The surface this antibody covers is one face of a small cold-shock protein from Alphaproteobacteria. It is built mostly from strands, bordered by a short helix and loops, and mixes exposed aromatic side chains with charged ones.

Our target is: MASHHPTYRRLTGLLRLNGRSAVLETGDGELIFLVSEDDLAPFQDQQVVAEGQMAGPDRLTLTWIAPASA

We start from this antibody Fv: VH: DVKLQESGGGSVKLGGSLKLSCVVSGFTFSNYWMSWVRQTPEKRLELVAVIRPGEDSTYYPDNVKGRFTISRDNAENTLYLQMSSLKSEDTALYYCARYSPGGTTILYWGQGTSVTVSS VL: DIQLTQSPASLAVSLGQRATISCRASQSLPPSSAKFMHWYQHKPGQPPKLLIKYLSTLQSGVPARFSGSGSGTDFTLNIHPVEEEDTATYYCQHQYGARSTFGGGTKLEIK

Modelled complex:
Amino acid sequence: MASHHPTYRRLTGLLRLNGRSAVLETGDGELIFLVSEDDLAPFQDQQVVAEGQMAGPDRLTLTWIAPASA
Amino acid sequence: DVKLQESGGGSVKLGGSLKLSCVVSGFTFSNYWMSWVRQTPEKRLELVAVIRPGEDSTYYPDNVKGRFTISRDNAENTLYLQMSSLKSEDTALYYCARYSPGGTTILYWGQGTSVTVSS
Amino acid sequence: DIQLTQSPASLAVSLGQRATISCRASQSLPPSSAKFMHWYQHKPGQPPKLLIKYLSTLQSGVPARFSGSGSGTDFTLNIHPVEEEDTATYYCQHQYGARSTFGGGTKLEIK
């Protein structure tokens, strides 16, 4: 079976929820869409650390999220 | 299906060492924070160790720091807990655990492996 | 690190009645932190099972007779009506980043 070795990232930014979309606004102005099965409402409008696998240039499949102050 | 299977528990003498293993499947192991959590004979749950992906990798509460080492082998989909200088208070059922995909909750637990530390 | 003190340590509740389990934090948690309070059910011979996440949200597959609430130092798990299958030990947990603290557990028995 062929496999990919996609880039694992740790990103810090402001989490914004917009309907079905969860978007991380990084400090350098990038917008990264977070893919998650879980409801991210607890993290809305907070600075967070988000980690996971990049699924494209602007998309992160989330494996960890926590408030940046944690 | 996410599966976590612990092994390596047993009886060990005070001051001894034991290495626990947890073989996982059903997810991309290398991308996930993992932990060991134990249940004491008094039925308390205690975090034992956390490992995250990448270079900045581990956290230990003070009561095991310096005695326990969490590690992972991503090629073998296996999480480890090396325990040394074992004390009677380390007697417990040890669970391998994976966090939920988008949060800080522990959603997946193994069945546990039992460690008994005796004189 | 915060400490979580659960009360009571054990209780026995008649079938169909309400069980109330308390979890007290050693210091007041602001709303930004308090929402990371979770509850687990642990039945003998099984691994712990997540019941309530983020203070009050039911985990998928958990019956609506479970509910969670609280703020500041005082957090509560309610089970109403209690059923035979609810015999278990219940734990509160605060998870803030990598730091995790569990309450001491409350054993629930159904009369």

All structures here are models, and every effect on binding comes from a calculation rather than an experiment. Numbering runs sequentially along each chain. I call binder residues heavy or light; unlabelled residues belong to the target.

At the outset, the heavy chain lies over Y8, E51, T63 and W64, while the light chain covers P42, F43 and P67. Each mutant is made from, and compared with, the best design so far, which I call the template.

## Mutant 1

The heavy N31D, heavy Y99W variant's predicted affinity for the target decreases. In the template, heavy N31 in CDR-H1 rests on Y8 and hydrogen bonds to Q53 and T63, while heavy Y99 in CDR-H3 lies against W64. Aspartate removes a side-chain donor and tryptophan needs more room, but the mutant has no reliable pose to tell us which matters. We keep the template.

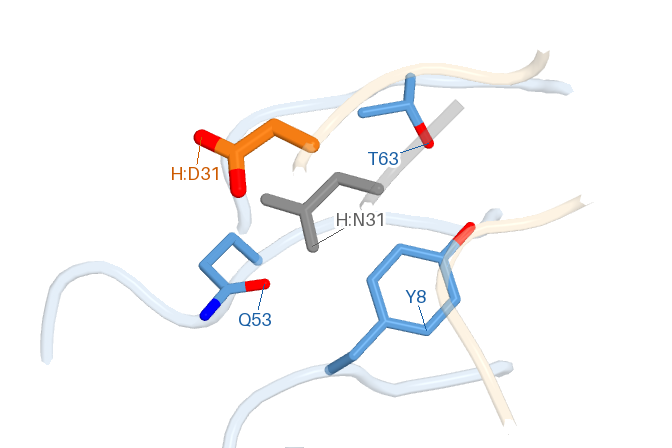
Heavy N31D is shown near Y8, Q53 and T63, with the old side chain gray, the new one orange and target residues blue. Each close-up shows one of several predicted models, with close polar atoms joined by dashes; the discussion ignores those that don't recur across predictions.

## Mutant 2

Two changes are made to CDR-H3: heavy P101R and G102T. The predicted outcome for binding is a decline. Heavy P101 makes a backbone hydrogen bond with T63, and heavy G102 only brushes the target. Replacing proline and glycine together may reshape the loop, although the model is too uncertain to show it. We leave both changes behind.

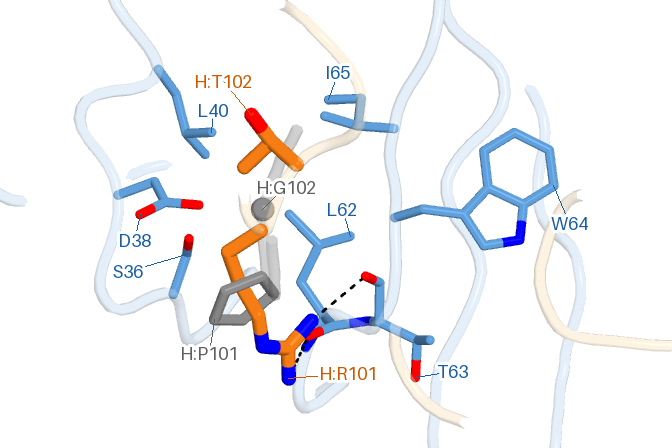
Heavy P101R and G102T are shown with D38, L62, T63 and W64.

## Mutant 3

The binder bearing heavy D56I, light F36T and light G97Y is predicted to underperform the template. Heavy D56 has no lasting contact, and light G97 grazes W64, A66 and A70. Light F36, in CDR-L1, sits on P42, F43 and P67, a hydrophobic patch that threonine would probably cover poorly. With no dependable pose, that remains a guess, and the template stays.

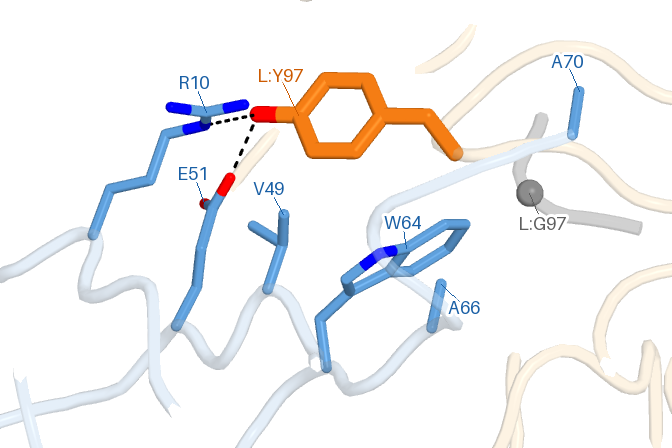
Light G97Y is shown with W64, A66 and A70.

## Mutant 4

Computed for heavy W33F, heavy G102P and light A98V: tighter binding to the target. Heavy F33, in CDR-H1, still packs against E51 and W64 but cannot donate the tryptophan's hydrogen bond to E51, which now forms a salt bridge with heavy R52. Heavy P102 settles against D38, L40 and L62, and light V98 in CDR-L3 reaches W64, where alanine had no steady contact.

Fuller packing and the new charge pair plausibly help, though we cannot divide the credit. This becomes our template.

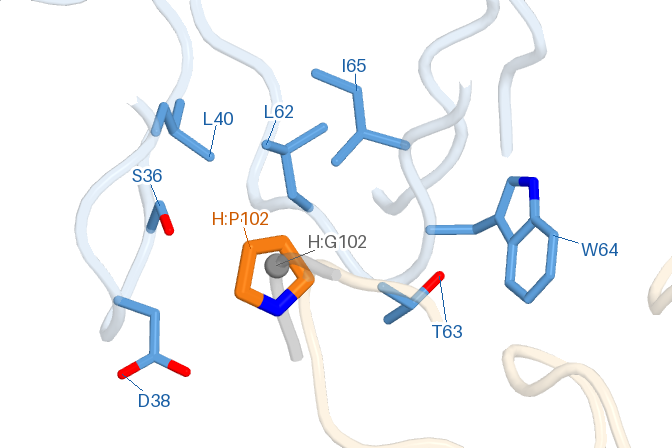
Heavy G102P is shown with D38, L40 and L62.

## Mutant 5

The predicted affinity of the heavy Y99L, heavy P101D, light Y54W variant falls sharply. All these positions pack on the target in the template: heavy Y99 on W64, heavy P101 on T63, and light Y54 in CDR-L2 on P42 and F43. The mutant cannot be placed with confidence. Losing a ring beside W64 and bringing a negative charge near E37 are both possible causes. Nothing carries forward.

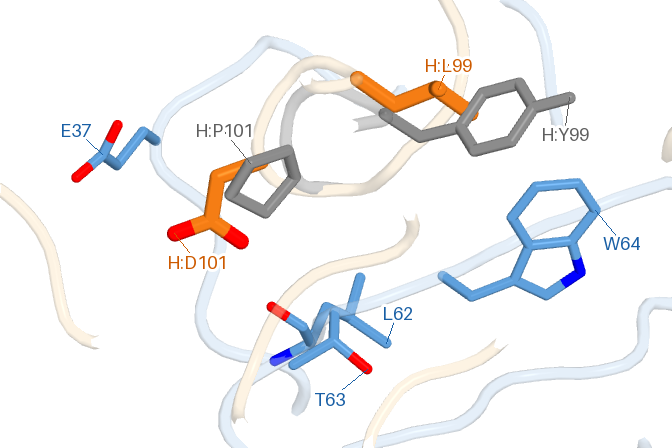
Heavy Y99L and P101D are shown with E37, T63 and W64.

## Mutant 6

Next we make heavy Y32V and R52T. The expected outcome for binding is a steep decline. Heavy Y32 leans on T63, and heavy R52 in CDR-H2 pairs with E51 despite lying near the positive R10. Threonine would remove that repulsion, but also the salt bridge. No trustworthy pose emerges to separate these effects, and we keep the template.

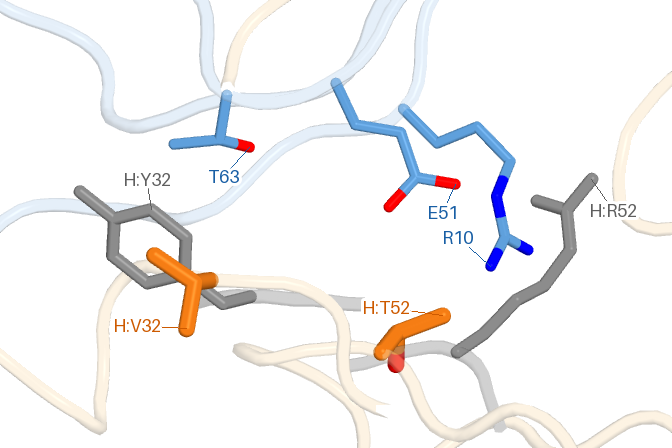
Heavy Y32V and R52T are shown with R10, E51 and T63.

## Mutant 7

With heavy R52K, light Y96L and light G97K, the binder is predicted to fall far short of the template. Lysine keeps the charge of heavy R52 but lacks its broad guanidinium group. Leucine cannot reproduce the hydrogen bond from light Y96 to S69, and may fit P67 and A70 differently. Light K97 adds charge where glycine skimmed a nonpolar surface. These are only inferences, since the pose is unresolved, and we drop the changes.

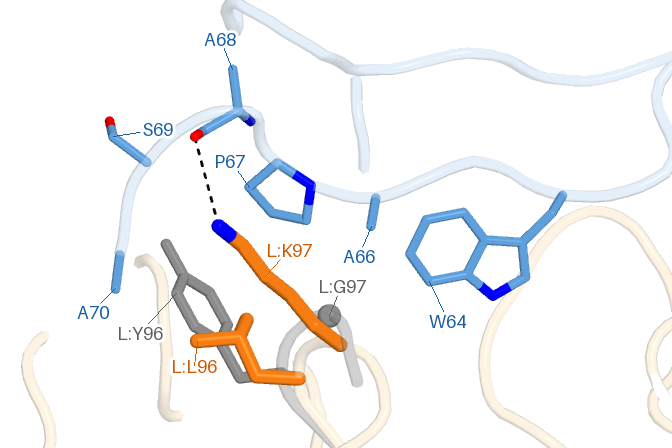
Light Y96L and G97K are shown with A66, P67, S69 and A70.

## Mutant 8

For heavy P102N, light F36L and light G97N, we compute weaker binding. Heavy N102 keeps D38 and gains a backbone hydrogen bond with I65, but leaves L40 and L62. Light L36 still covers F43 and P67, and light N97 reaches A66. Further away, heavy N31 loses Y8, Q53 and T63. The contacts show a trade without identifying a culprit, and the template stands.

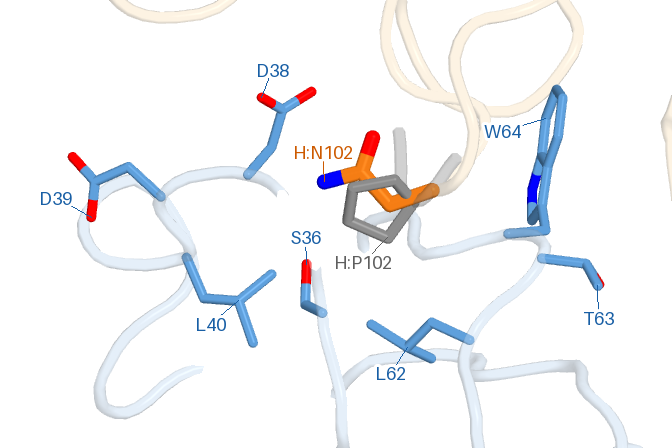
Heavy P102N is shown with D38, L40 and L62.

## Mutant 9

The heavy G54Q, E55D variant's predicted affinity increases. Both changes lie in CDR-H2. Heavy Q54 now rests on Y8, which glycine did not steadily reach, while the shorter heavy D55 gives up the glutamate's salt bridge with R10. Perhaps covering the aromatic ring is worth more than an exposed charge pair. We carry both changes forward.

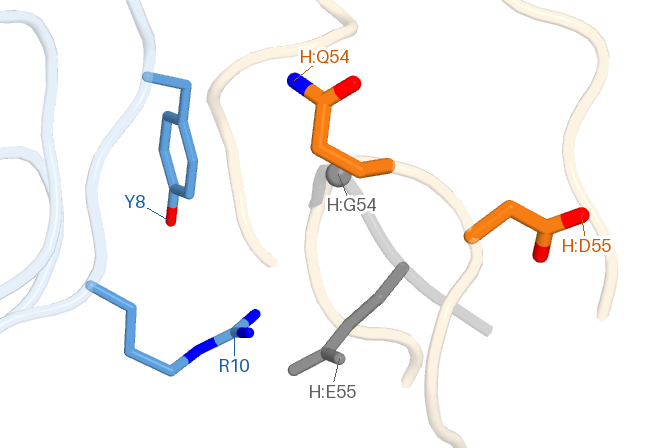
Heavy G54Q and E55D are shown with Y8 and R10.

## Mutant 10

Now the changes are heavy Y32I, heavy R52V and light Y96W. The modelled outcome for binding is a large decline. They replace the ring against T63, the arginine near R10 and the hydroxyl that bonds to S69, and no credible pose results. Every replacement of heavy R52 has fared badly, but always alongside other changes, so its importance is only suggested. The template remains.

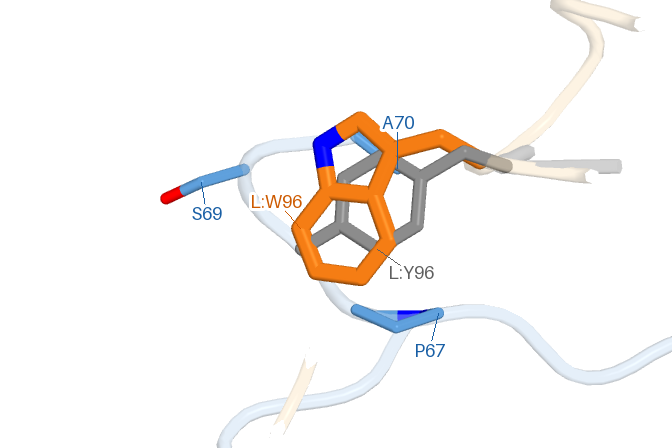
Light Y96W is shown with P67, S69 and A70.

## Mutant 11

The binder bearing heavy S57A, heavy P101N and light Y54F is predicted to outperform the template. Heavy position 57 stays out of steady contact, heavy N101 touches the target only lightly, as proline did, and light F54 keeps P42 and F43 without needing a hydroxyl. Heavy F33, P53 and P102 now close in on T63, while heavy N31 loses Y8, Q53 and T63.

The changed residues' own contacts explain little, so the gain may come from this resettling. We adopt the whole set.

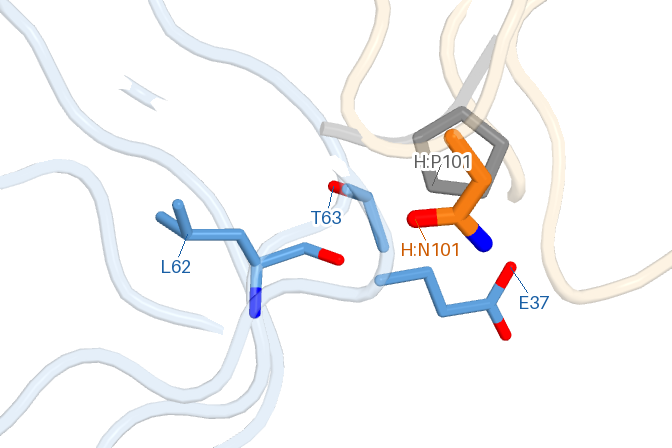
Heavy P101N is shown with E37, L62 and T63.

## Mutant 12

Computed for heavy F33G, P102I and G103A: weaker binding to the target. Without its ring, heavy position 33 loses T63 and scarcely reaches W64. Heavy I102 shifts toward D38 and F43, and heavy A103 packs on W64 but lacks the glycine's backbone hydrogen bonds to T63 and I65. Neighbours move onto W64, apparently without making up the loss. We keep the template.

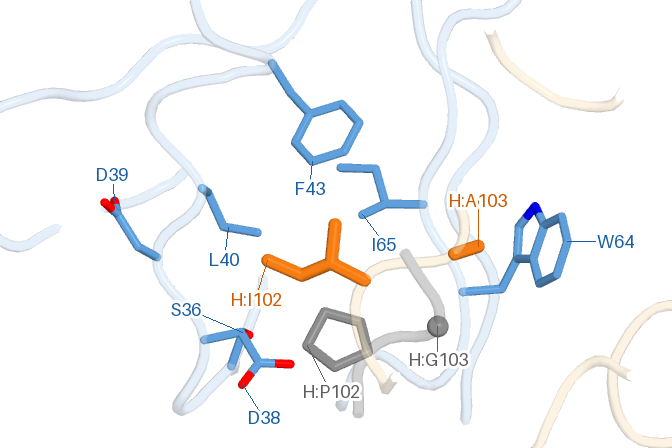
Heavy P102I and G103A are shown with D38, F43, W64 and I65.

## Mutant 13

The heavy F33L, S100R variant's predicted affinity drops steeply. Heavy R100 forms a salt bridge with D38, which serine only grazed, and light K53 pairs with D38 too. Yet heavy L33 loses T63, heavy Y99 leaves W64, heavy G103 loses its bond to I65, and light F54 leaves F43. The new charge pairs seem to come at the expense of the wider fit, so we discard this mutant.

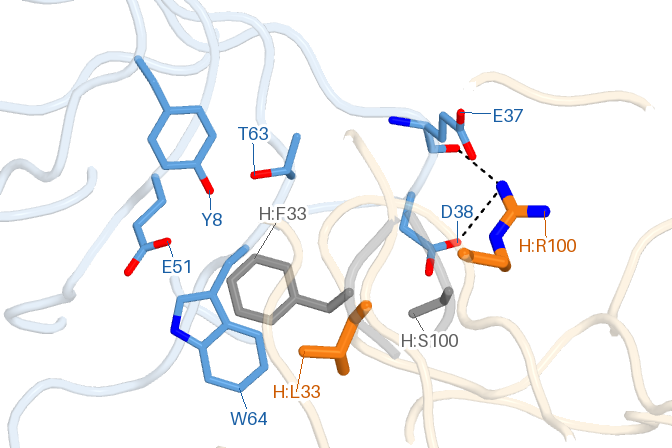
Heavy F33L and S100R are shown with D38, T63 and W64.

## Mutant 14

We change both chains, with heavy P102S and light S33E. The predicted outcome for binding is an improvement. Proline packed along L62 to I65; heavy S102 keeps L62 and hydrogen bonds to S36, D38 and the I65 backbone, which heavy G103 releases. Heavy S100 now bonds to D38, and heavy N101 to E37 and D38.

Serine offers both a hydroxyl and the backbone NH that proline lacks. Light position 33 has no steady contact before or after, so this network is the likelier explanation, though it is not isolated. Both changes enter the template.

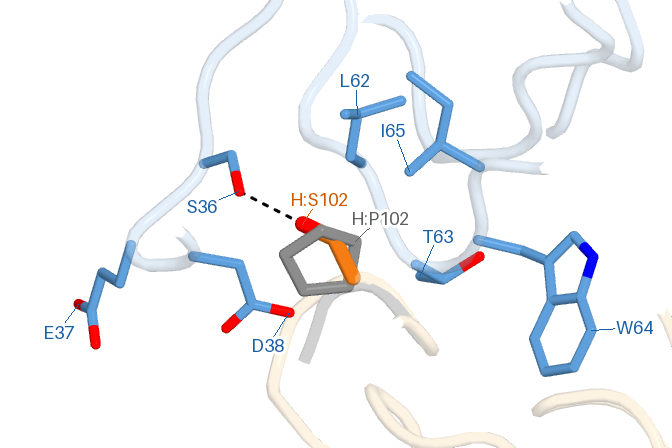
Heavy P102S is shown with S36, E37, D38, L62 and I65.

## Mutant 15

The binder bearing heavy F33M, N101D and S102F is predicted to do far worse than the template. Heavy M33 keeps W64 but loses T63. Heavy D101 trades hydrogen bonds for a negative charge beside E37 and D38, where repulsion is likely. Heavy F102 packs broadly but no longer bonds to S36 or D38. Heavy Y99 also leaves W64. We retain none of this.

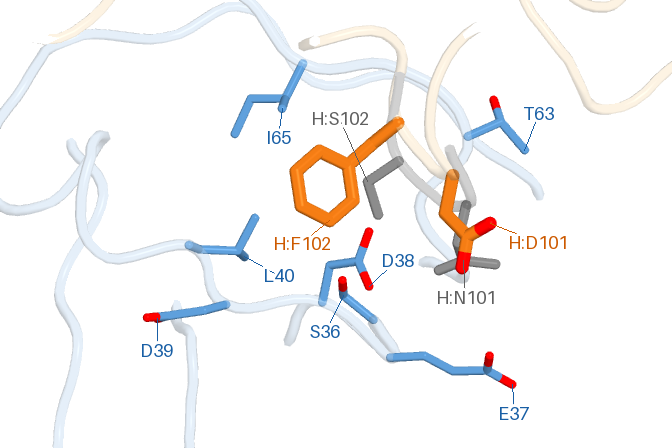
Heavy N101D and S102F are shown with S36, E37, D38 and I65.

## Mutant 16

Computed for heavy P53V and T104N: much weaker binding. Heavy V53 covers Y8 and T63 as proline did. Heavy T104 packed on D38 and F43 and hydrogen bonded to D38, whereas asparagine turns to the I65 backbone. Heavy S102 loses S36, and heavy Y99 again leaves W64. Threonine may help position the loop, though a contribution from heavy V53 cannot be excluded. The template stays.

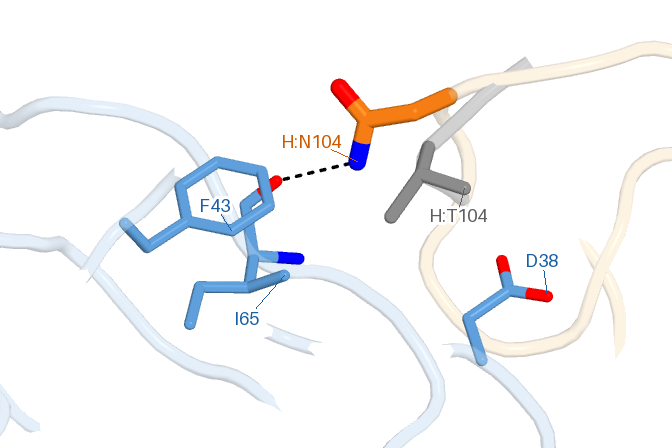
Heavy T104N is shown with D38, F43 and I65.

## What this surface asks for

Our best design is mutant 14, with a confidently modelled interface and predicted binding far better than at the start. It carries heavy W33F, G54Q, E55D, S57A, P101N and G102S, with light S33E, Y54F and A98V.

Its sequence is: VH: DVKLQESGGGSVKLGGSLKLSCVVSGFTFSNYFMSWVRQTPEKRLELVAVIRPQDDATYYPDNVKGRFTISRDNAENTLYLQMSSLKSEDTALYYCARYSNSGTTILYWGQGTSVTVSS VL: DIQLTQSPASLAVSLGQRATISCRASQSLPPSEAKFMHWYQHKPGQPPKLLIKFLSTLQSGVPARFSGSGSGTDFTLNIHPVEEEDTATYYCQHQYGVRSTFGGGTKLEIK

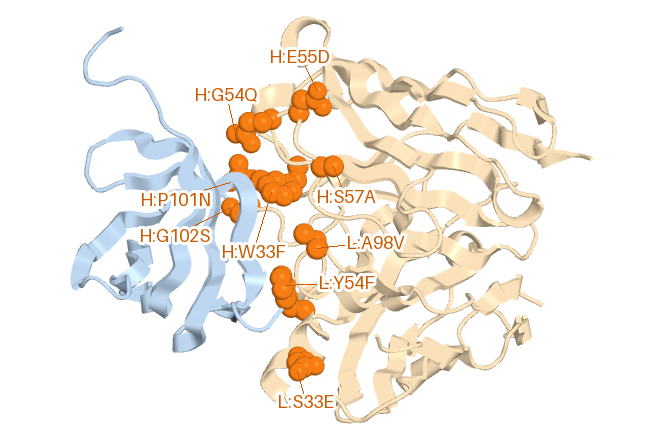
The final complex shows the target in pale blue and the binder in pale orange, with side chains that differ from the start as orange spheres.

Changes always came in groups, so these lessons are inferences. The predictions favor surrounding W64 with aromatic heavy F33 and Y99 and a small hydrophobic light V98. Beside them, heavy R52 pairs with E51, and heavy P53 and Q54 cover Y8. On the light chain, they favor rings at positions 36 and 54 over the P42, F43 and P67 patch, with light K35 bonding to the P42 backbone and light Y96 to S69.

Along S36, E37 and D38, the predictions favor compact, neutral hydrogen-bonding residues: heavy S100, N101, S102 and T104, with heavy G103 bonding to the T63 backbone. They disfavor charge at heavy 100 or 101, bulky hydrophobic residues at heavy 102, nonaromatic residues at heavy 33, replacing heavy R52, and gaining a local contact at the price of pulling heavy Y99 off W64.